Tuning an antibody against a CBS domain protein

The target was a CBS domain-containing protein from Eubacteriales, possibly a single domain of a larger chain. The site combined exposed loops with one face of a helix and neighboring strands.

Target sequence: MRVMDIMSTDVSWVDPAAKVTDIAKMMRDKNIGAVPVVQVGKVLGIITDRDIVLRVIASNKDVNQVTAEQCMTADPICIDGTQDIDTVAETMAEYQVKRLPVLNKGQIIGVIALGDLAIEDIHINEAGEALNGISRGISH

Starting antibody variable domains: VH: EVQLLESGGGLVQPGGSLRLSCAASGFTFSLSIMTWVRQAPGKGLEWVSSISSGGSSTYYADSVKGRFTISRDNSKNTLYLQMNSLRAEDTAVYYCAKYSLWSVGGATIDLWGRGTLVTVSS VL: DIQMTQSPSSLSASVGDRVTITCRASQSVNIFLNWYQQKPGKAPKLLIYAASKLQSGVPSRFSGSGSGTDFTLTISSLQPEDFATYYCQQGSSYPLTFGQGTKLEIK

The predicted pose of the binder on its target:
Amino acid sequence: MRVMDIMSTDVSWVDPAAKVTDIAKMMRDKNIGAVPVVQVGKVLGIITDRDIVLRVIASNKDVNQVTAEQCMTADPICIDGTQDIDTVAETMAEYQVKRLPVLNKGQIIGVIALGDLAIEDIHINEAGEALNGISRGISH
Amino acid sequence: EVQLLESGGGLVQPGGSLRLSCAASGFTFSLSIMTWVRQAPGKGLEWVSSISSGGSSTYYADSVKGRFTISRDNSKNTLYLQMNSLRAEDTAVYYCAKYSLWSVGGATIDLWGRGTLVTVSS
Amino acid sequence: DIQMTQSPSSLSASVGDRVTITCRASQSVNIFLNWYQQKPGKAPKLLIYAASKLQSGVPSRFSGSGSGTDFTLTISSLQPEDFATYYCQQGSSYPLTFGQGTKLEIK
């Protein structure tokens, strides 16, 4: 079973020039904590609600001046859509993330979340192992 | 109501200038990549220009580079196209359009305005 | 630049027919191929995005397939309201490019 077979394809994203105040409103309105930063299909980074708190609010930056590319984690860990989904749980645990951008030929085609693995009966153990890795660390 | 409303089209002589406006409502304009697409009478669709959500990145078709300038004012939810040095081949309906924020990473236009006609004629 | 070539440029069909329109890209566009419908005097309307995903509110008789360079739009049972011109568009890279259009006329 490939990552692209179970990934989410209706994914909210922002371009690198988006302001963090607008991104925060998007996060609130859609009840999401992480948003890919994308330029014409290319993933440049991921911005999280934690990034906004730590890198903007706690760092005393002007919230009205900070953009996605200034706040994001650049060069995020991604997974190729043709990879086996068993690889996803290991990657999530290794990098302590609950979501991974899914690529095909370097362009984003979706996002896979830890919950996507837990829904598949044959991957309950892999989701459990990823959750254990994430629970030991602070994740995005 | 989600909509895009273009204005500013009209008749102009070759070498003239015209400024198109597009009023946006019903979606988060400041997060949206905005686009102009044109259609000459009886012809197909041609992409003209796109602009990033914050305005810092702009892209142009080769046929309009150096003559057209895309811009936006996020405080007014308005997209602009300044068209200078107009030519007969610029005669078209100009559509304001936006990229989808809800699709995977390619450039998908999910909302189109009604269009505004620009006629360049002696 | 990526050229998009549609086939056929026009066709006539009867209500109830299965209609197929093809689109070929001059180089790979991955899955980033969109289909639009445009009725006379109206703006285009998104039908299919990401090669095969149906836009909200579009009837299920419309479907898309393909990846890379070869793409197909299918109308499984043509209805009178499907009289329109159809465009494919690649969203993989700038400049964004459209096919030349396919005019569908209903007998």

Numbering runs sequentially along each chain. At the start, the heavy chain covered target W13, D15 and the helix around D22, while the light chain lay mainly against target N104, Q107 and I109. All structures and effects described here came from computational prediction, and none was measured.

The first step paired heavy-chain G54→L with light-chain N30→K. The glycine had grazed target A17, while the asparagine had rested on target N104 and hydrogen-bonded to it. The pair was predicted to weaken binding greatly, and the starting design remained the current lead. The variant could not be placed reliably on the target, so its contacts offered no explanation.

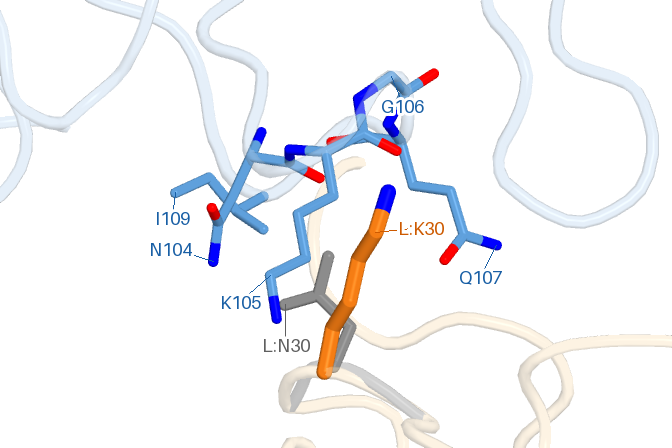
Light-chain N30→K, overlaid on the earlier pose, with the old side chain in gray, the new one in orange and target residues including N104 and Q107 in blue. Throughout, dashed lines are the polar contacts of just the one model drawn; some don't hold up in repeat predictions, and the text doesn't count them.

Next came heavy-chain G54→S and L101→N. Both old residues had made only faint contact, the glycine with target A17 and the leucine with target V11, S12 and W13. The modelled interaction got stronger, and both changes were kept. Heavy-chain S54 hydrogen-bonded to the backbone of target A17 and lay against A17 and K19, while heavy-chain N101 formed hydrogen bonds with target W13, including backbone to backbone. These bonds to exposed loops probably outweighed a lost contact between heavy-chain W102 and target K30, though neither change could be credited alone.

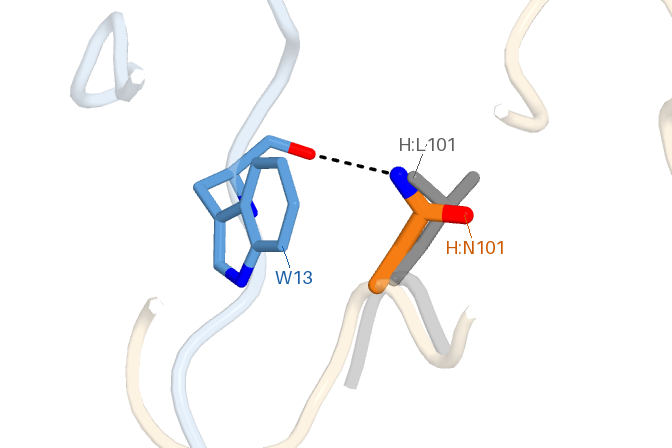
Heavy-chain L101→N beside target W13.

Heavy-chain W102→V and S103→G followed. The tryptophan's backbone had paired with that of target V11, and the serine's had bonded to target W13. This variant outperformed the current lead in silico and replaced it. The valine settled against target D10, the glycine took over the bond to target V11, and heavy-chain N101 gained packing against target W13. Together, the smaller residues may have let the loop fit more closely.

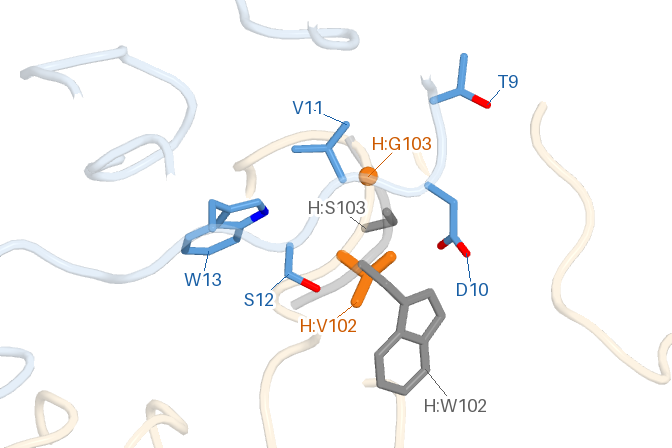
Heavy-chain W102→V and S103→G along target T9 to W13.

The fourth step combined heavy-chain L31→R with light-chain S92→K. The leucine had leaned on target D22 and M26, and the serine had brushed target V40. The calculation strongly disfavored the pair, and no trustworthy pose emerged. Long, positively charged side chains may have been hard to accommodate at either position.

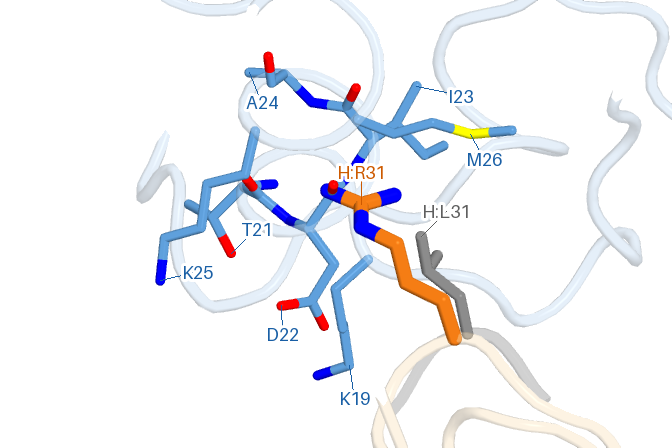
Heavy-chain L31→R, overlaid on the earlier pose, near target D22, K25 and M26.

Heavy-chain S32→N altered a residue with no consistent target contact. Predicted binding stayed about the same, and the serine was retained. The asparagine found no steady partner either, which likely explained the indifference.

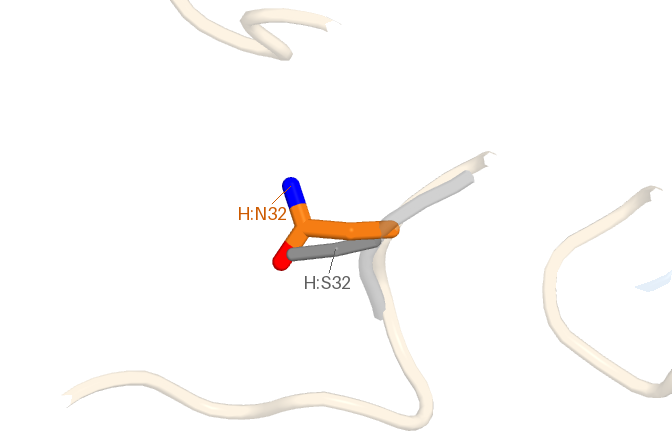
Heavy-chain S32→N, with no target residue close enough to draw.

Heavy-chain S53→N was then tried with heavy-chain G103→D. The serine had hydrogen-bonded to target D15 and the backbone of A18, and the glycine to the backbone of target V11. The modelled interaction became much weaker, leaving no dependable pose to inspect. Both changes put larger residues at hydrogen-bonded positions, so crowding at either was plausible.

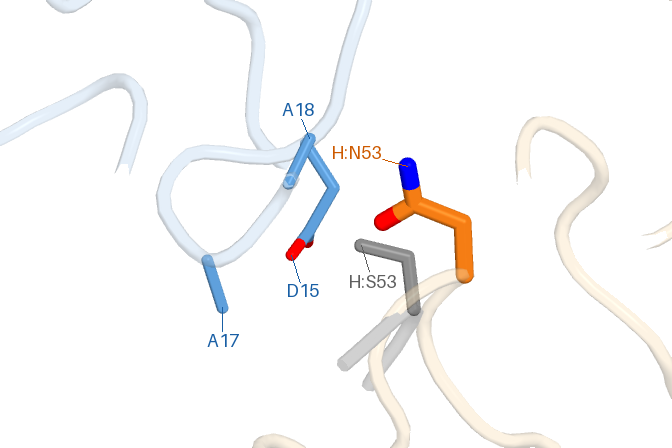
Heavy-chain S53→N with target D15, A17 and A18.

The seventh step introduced heavy-chain G106→Q and light-chain S92→W. The glycine had skimmed target W13 and G41, and the serine had just reached target V40. The variant underperformed in silico. The tryptophan met target Q107, and the light chain gained hydrogen bonds to target T9 and D10, but heavy-chain S54 and N101 lost their packing on target K19 and W13, respectively. The light chain's gains may have come at the heavy chain's expense.

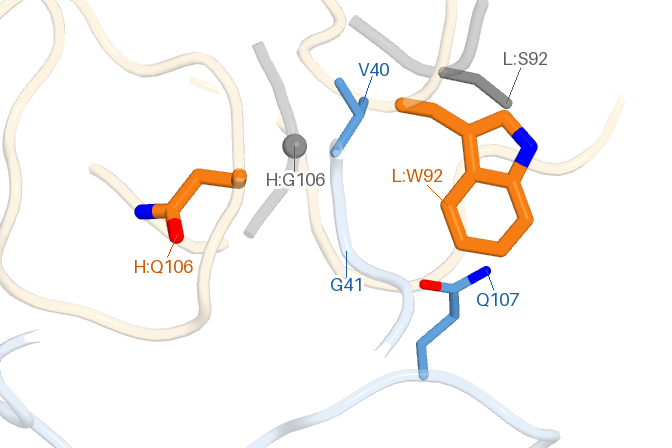
Light-chain S92→W and heavy-chain G106→Q around target V40, G41 and Q107.

Heavy-chain V102→I and V104→D came next. The first valine had touched target D10, while the second had rested on target I109 and bonded through its backbone to target W13. The calculation saw little difference, so neither change was kept. Isoleucine preserved the contact with target D10, and both the aspartate and light-chain I31 met target Q107, perhaps offsetting what was lost.

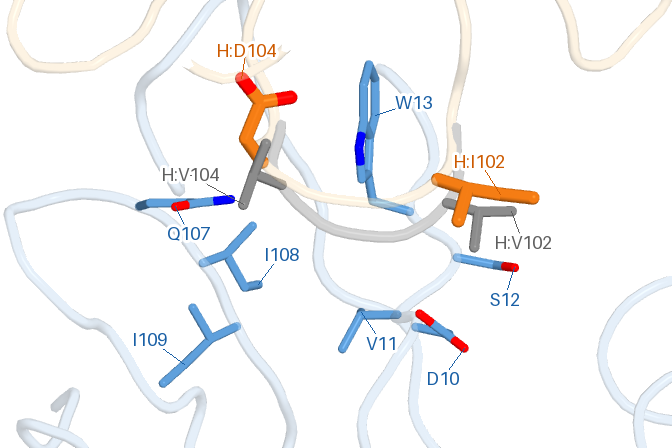
Heavy-chain V102→I and V104→D near target D10, W13, Q107 and I109.

Light-chain F32→L replaced an aromatic ring that had sat against target G41 and Q107. The change was predicted to strengthen binding and joined the current lead. Leucine kept only the contact with target Q107, against which light-chain N30 now packed as well. The smaller side chain may have helped its loop settle around that glutamine.

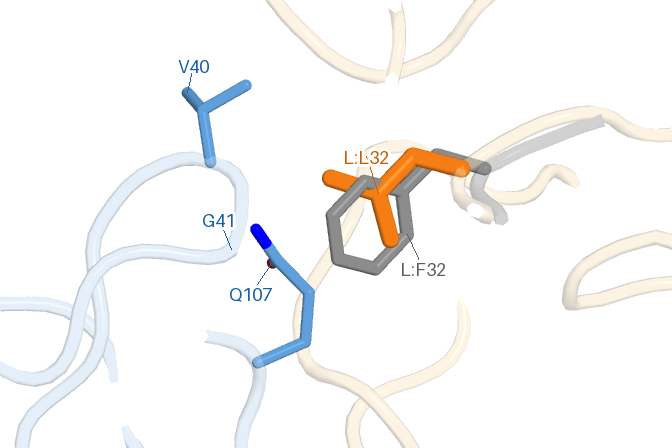
Light-chain F32→L among target V40, G41 and Q107.

In the tenth step, heavy-chain S56→W enlarged a residue that had only grazed target A17. The modelled interaction got weaker. Tryptophan made the same marginal contact, so the contacts did not account for the decline.

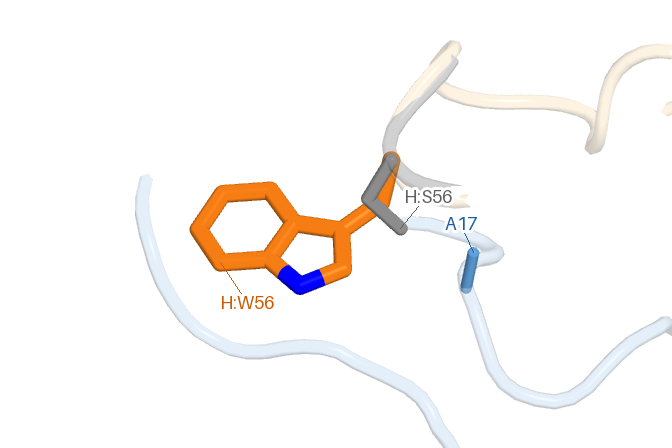
Heavy-chain S56→W next to target A17.

Heavy-chain N101→Q lengthened a residue that had both packed against target W13 and hydrogen-bonded to it. The two versions performed about equally in silico, and asparagine stayed. Glutamine kept the packing and the backbone pairing, while the backbones of heavy-chain G103 and V104 gained bonds to target W13. Either amide seemed to suit this position.

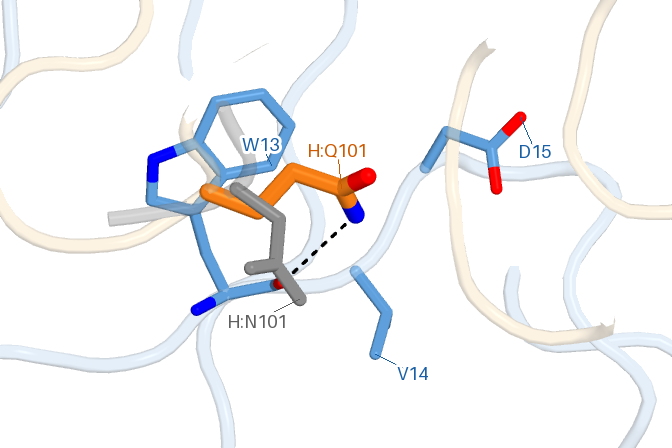
Heavy-chain N101→Q alongside target W13, V14 and D15.

Light-chain L32→Y put a ring where leucine had touched target Q107. Predicted binding was essentially unchanged, and leucine was retained. Tyrosine lay against target G41 and Q107 and hydrogen-bonded to the backbones of target G41 and I108. Meanwhile, light-chain N30 switched its bonding from target K105 to N104, and heavy-chain N101 lost its packing on target W13. The gains and losses may have cancelled.

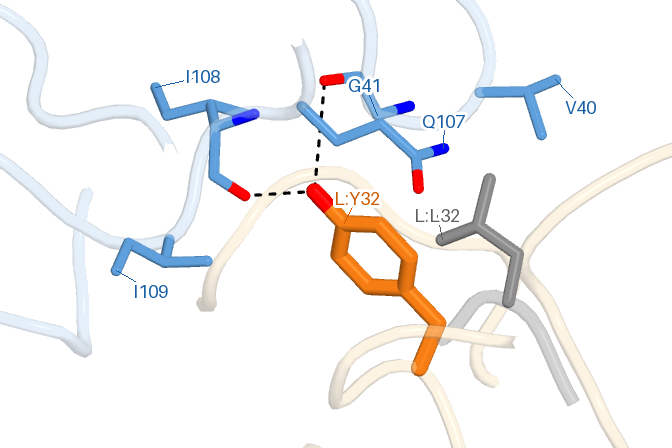
Light-chain L32→Y near target G41, Q107 and I108.

Heavy-chain S54→W replaced the serine that had bonded to the backbone of target A17 and touched A17 and K19. The calculation favored neither version, so serine stayed. Tryptophan gave up the hydrogen bond but spread across target A17, A18 and K19, apparently an even trade. This tolerance of bulk hinted that light-chain N30→K had been the larger problem in the first step.

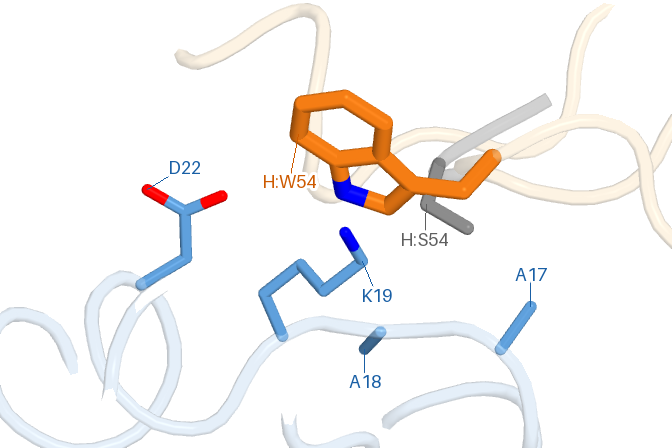
Heavy-chain S54→W beside target A17, A18 and K19.

One position away, heavy-chain S53→V changed the residue that had hydrogen-bonded to target D15 and A18. Binding was predicted to weaken sharply. Valine touched target D15, A17 and A18 without bonding to them, and heavy-chain S54 lost its hold on target A17 and K19. A branched, nonpolar side chain probably left the target's carboxylate and backbone unsatisfied while displacing its neighbor. New light-chain contacts did not compensate.

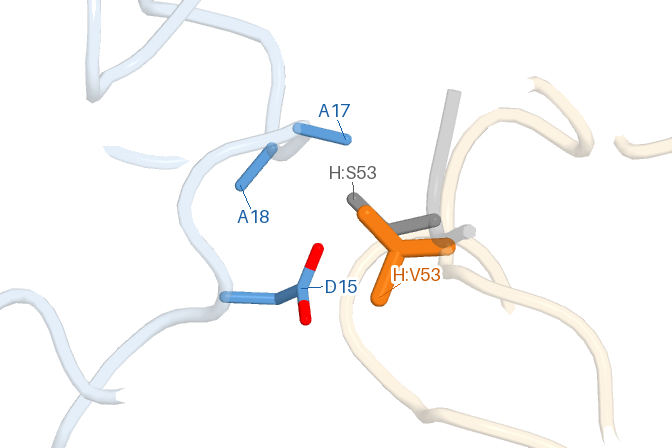
Heavy-chain S53→V facing target D15, A17 and A18.

The next step joined heavy-chain S100→H with heavy-chain G105→L. The serine had brushed target W13, and the glycine had bonded backbone to backbone with target G41. The pair was disfavored by the calculation. Histidine remained a marginal contact, while leucine nestled against target V38, G41 and I108 without the backbone bond. Heavy-chain Y59 also lost its bond to target Q39, suggesting that the added packing was worth less than the hydrogen bonding.

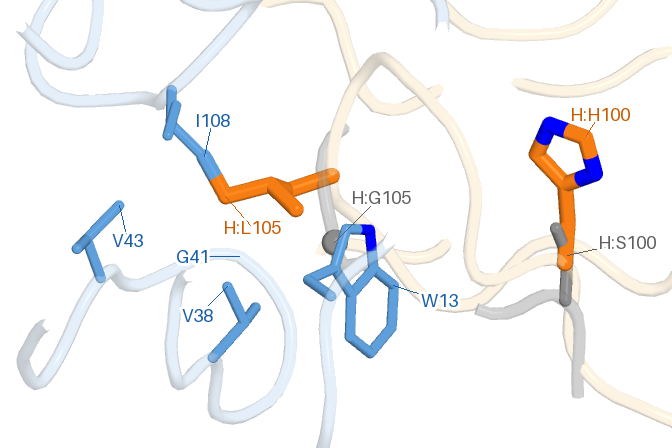
Heavy-chain G105→L and S100→H with target W13, V38, G41 and I108.

Heavy-chain I33→R placed a positive charge where isoleucine had lain against target W13 and D15. It underperformed the current lead in silico. Arginine touched the same residues but formed no salt bridge with the aspartate. Although heavy-chain G103 gained a bond to target W13, heavy-chain Y59 lost its bond to target Q39. Partly burying an unpaired charge was a possible cost.

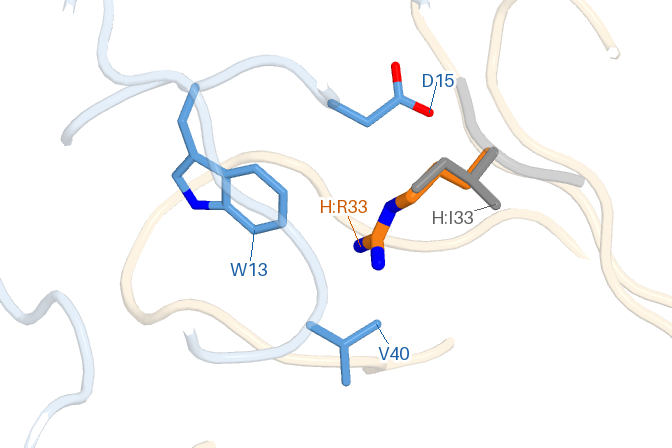
Heavy-chain I33→R near target W13, D15 and V40.

Heavy-chain L31→H was tested with light-chain N30→Q. The leucine had rested on target D22 and M26, while the asparagine had touched target K105 and Q107 and bonded to the K105 backbone. The modelled interaction got far weaker. Histidine kept the helix contacts and bonded to the backbone of target D22, glutamine left target K105 to bond with Q107, and heavy-chain S53 lost its bond to target A18. Those lost backbone bonds may have mattered, but the two changes could not be separated.

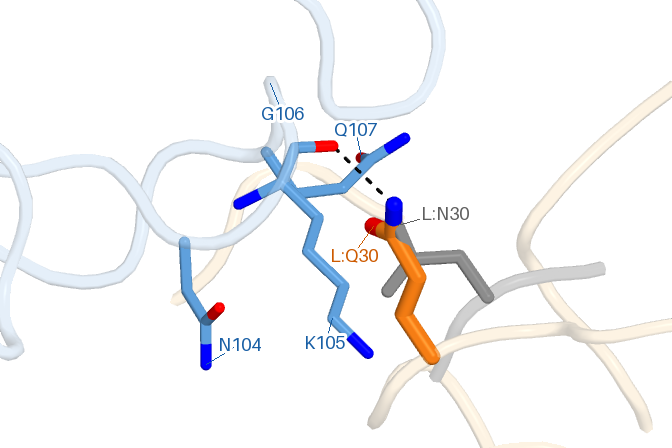
Light-chain N30→Q beside target N104 to Q107.

The best design was the one reached in the ninth step, carrying heavy-chain G54→S, L101→N, W102→V and S103→G together with light-chain F32→L. Its interface was modelled with confidence, and it was predicted to bind far more strongly than the starting antibody.

Final sequence: VH: EVQLLESGGGLVQPGGSLRLSCAASGFTFSLSIMTWVRQAPGKGLEWVSSISSSGSSTYYADSVKGRFTISRDNSKNTLYLQMNSLRAEDTAVYYCAKYSNVGVGGATIDLWGRGTLVTVSS VL: DIQMTQSPSSLSASVGDRVTITCRASQSVNILLNWYQQKPGKAPKLLIYAASKLQSGVPSRFSGSGSGTDFTLTISSLQPEDFATYYCQQGSSYPLTFGQGTKLEIK

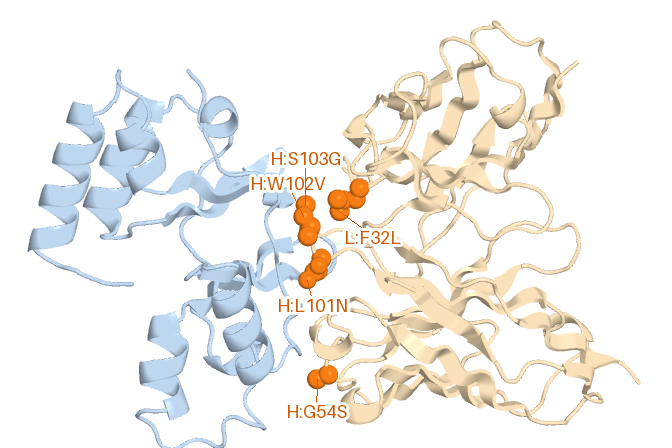
The whole final complex, with the target in pale blue, the antibody in pale orange and side chains that differ from the start as orange spheres.

Overall, the predictions favored a binder that hydrogen-bonded to the target's exposed loop backbone. The clearest preference was for a small, polar serine at heavy-chain 53, facing target D15 and A18. Along target D10 to W13, they favored an amide at heavy-chain 101, followed by a modest aliphatic residue and a glycine, with heavy-chain G105 pairing with target G41. Heavy-chain 54 accepted serine or tryptophan. Beside target Q107, light-chain 32 did better with leucine than with phenylalanine, and tyrosine matched leucine.

The predictions also favored keeping nonpolar heavy-chain I33 and L31 and the short amide of light-chain N30, although the evidence for the latter two, as for the glycines, came only from paired changes. They argued against valine at heavy-chain 53, arginine at heavy-chain 33 and tryptophan at heavy-chain 56, and every variant that added lysine or arginine fared worse. Extra contacts from a bigger side chain brought no predicted benefit when existing hydrogen bonds or packing were lost in exchange.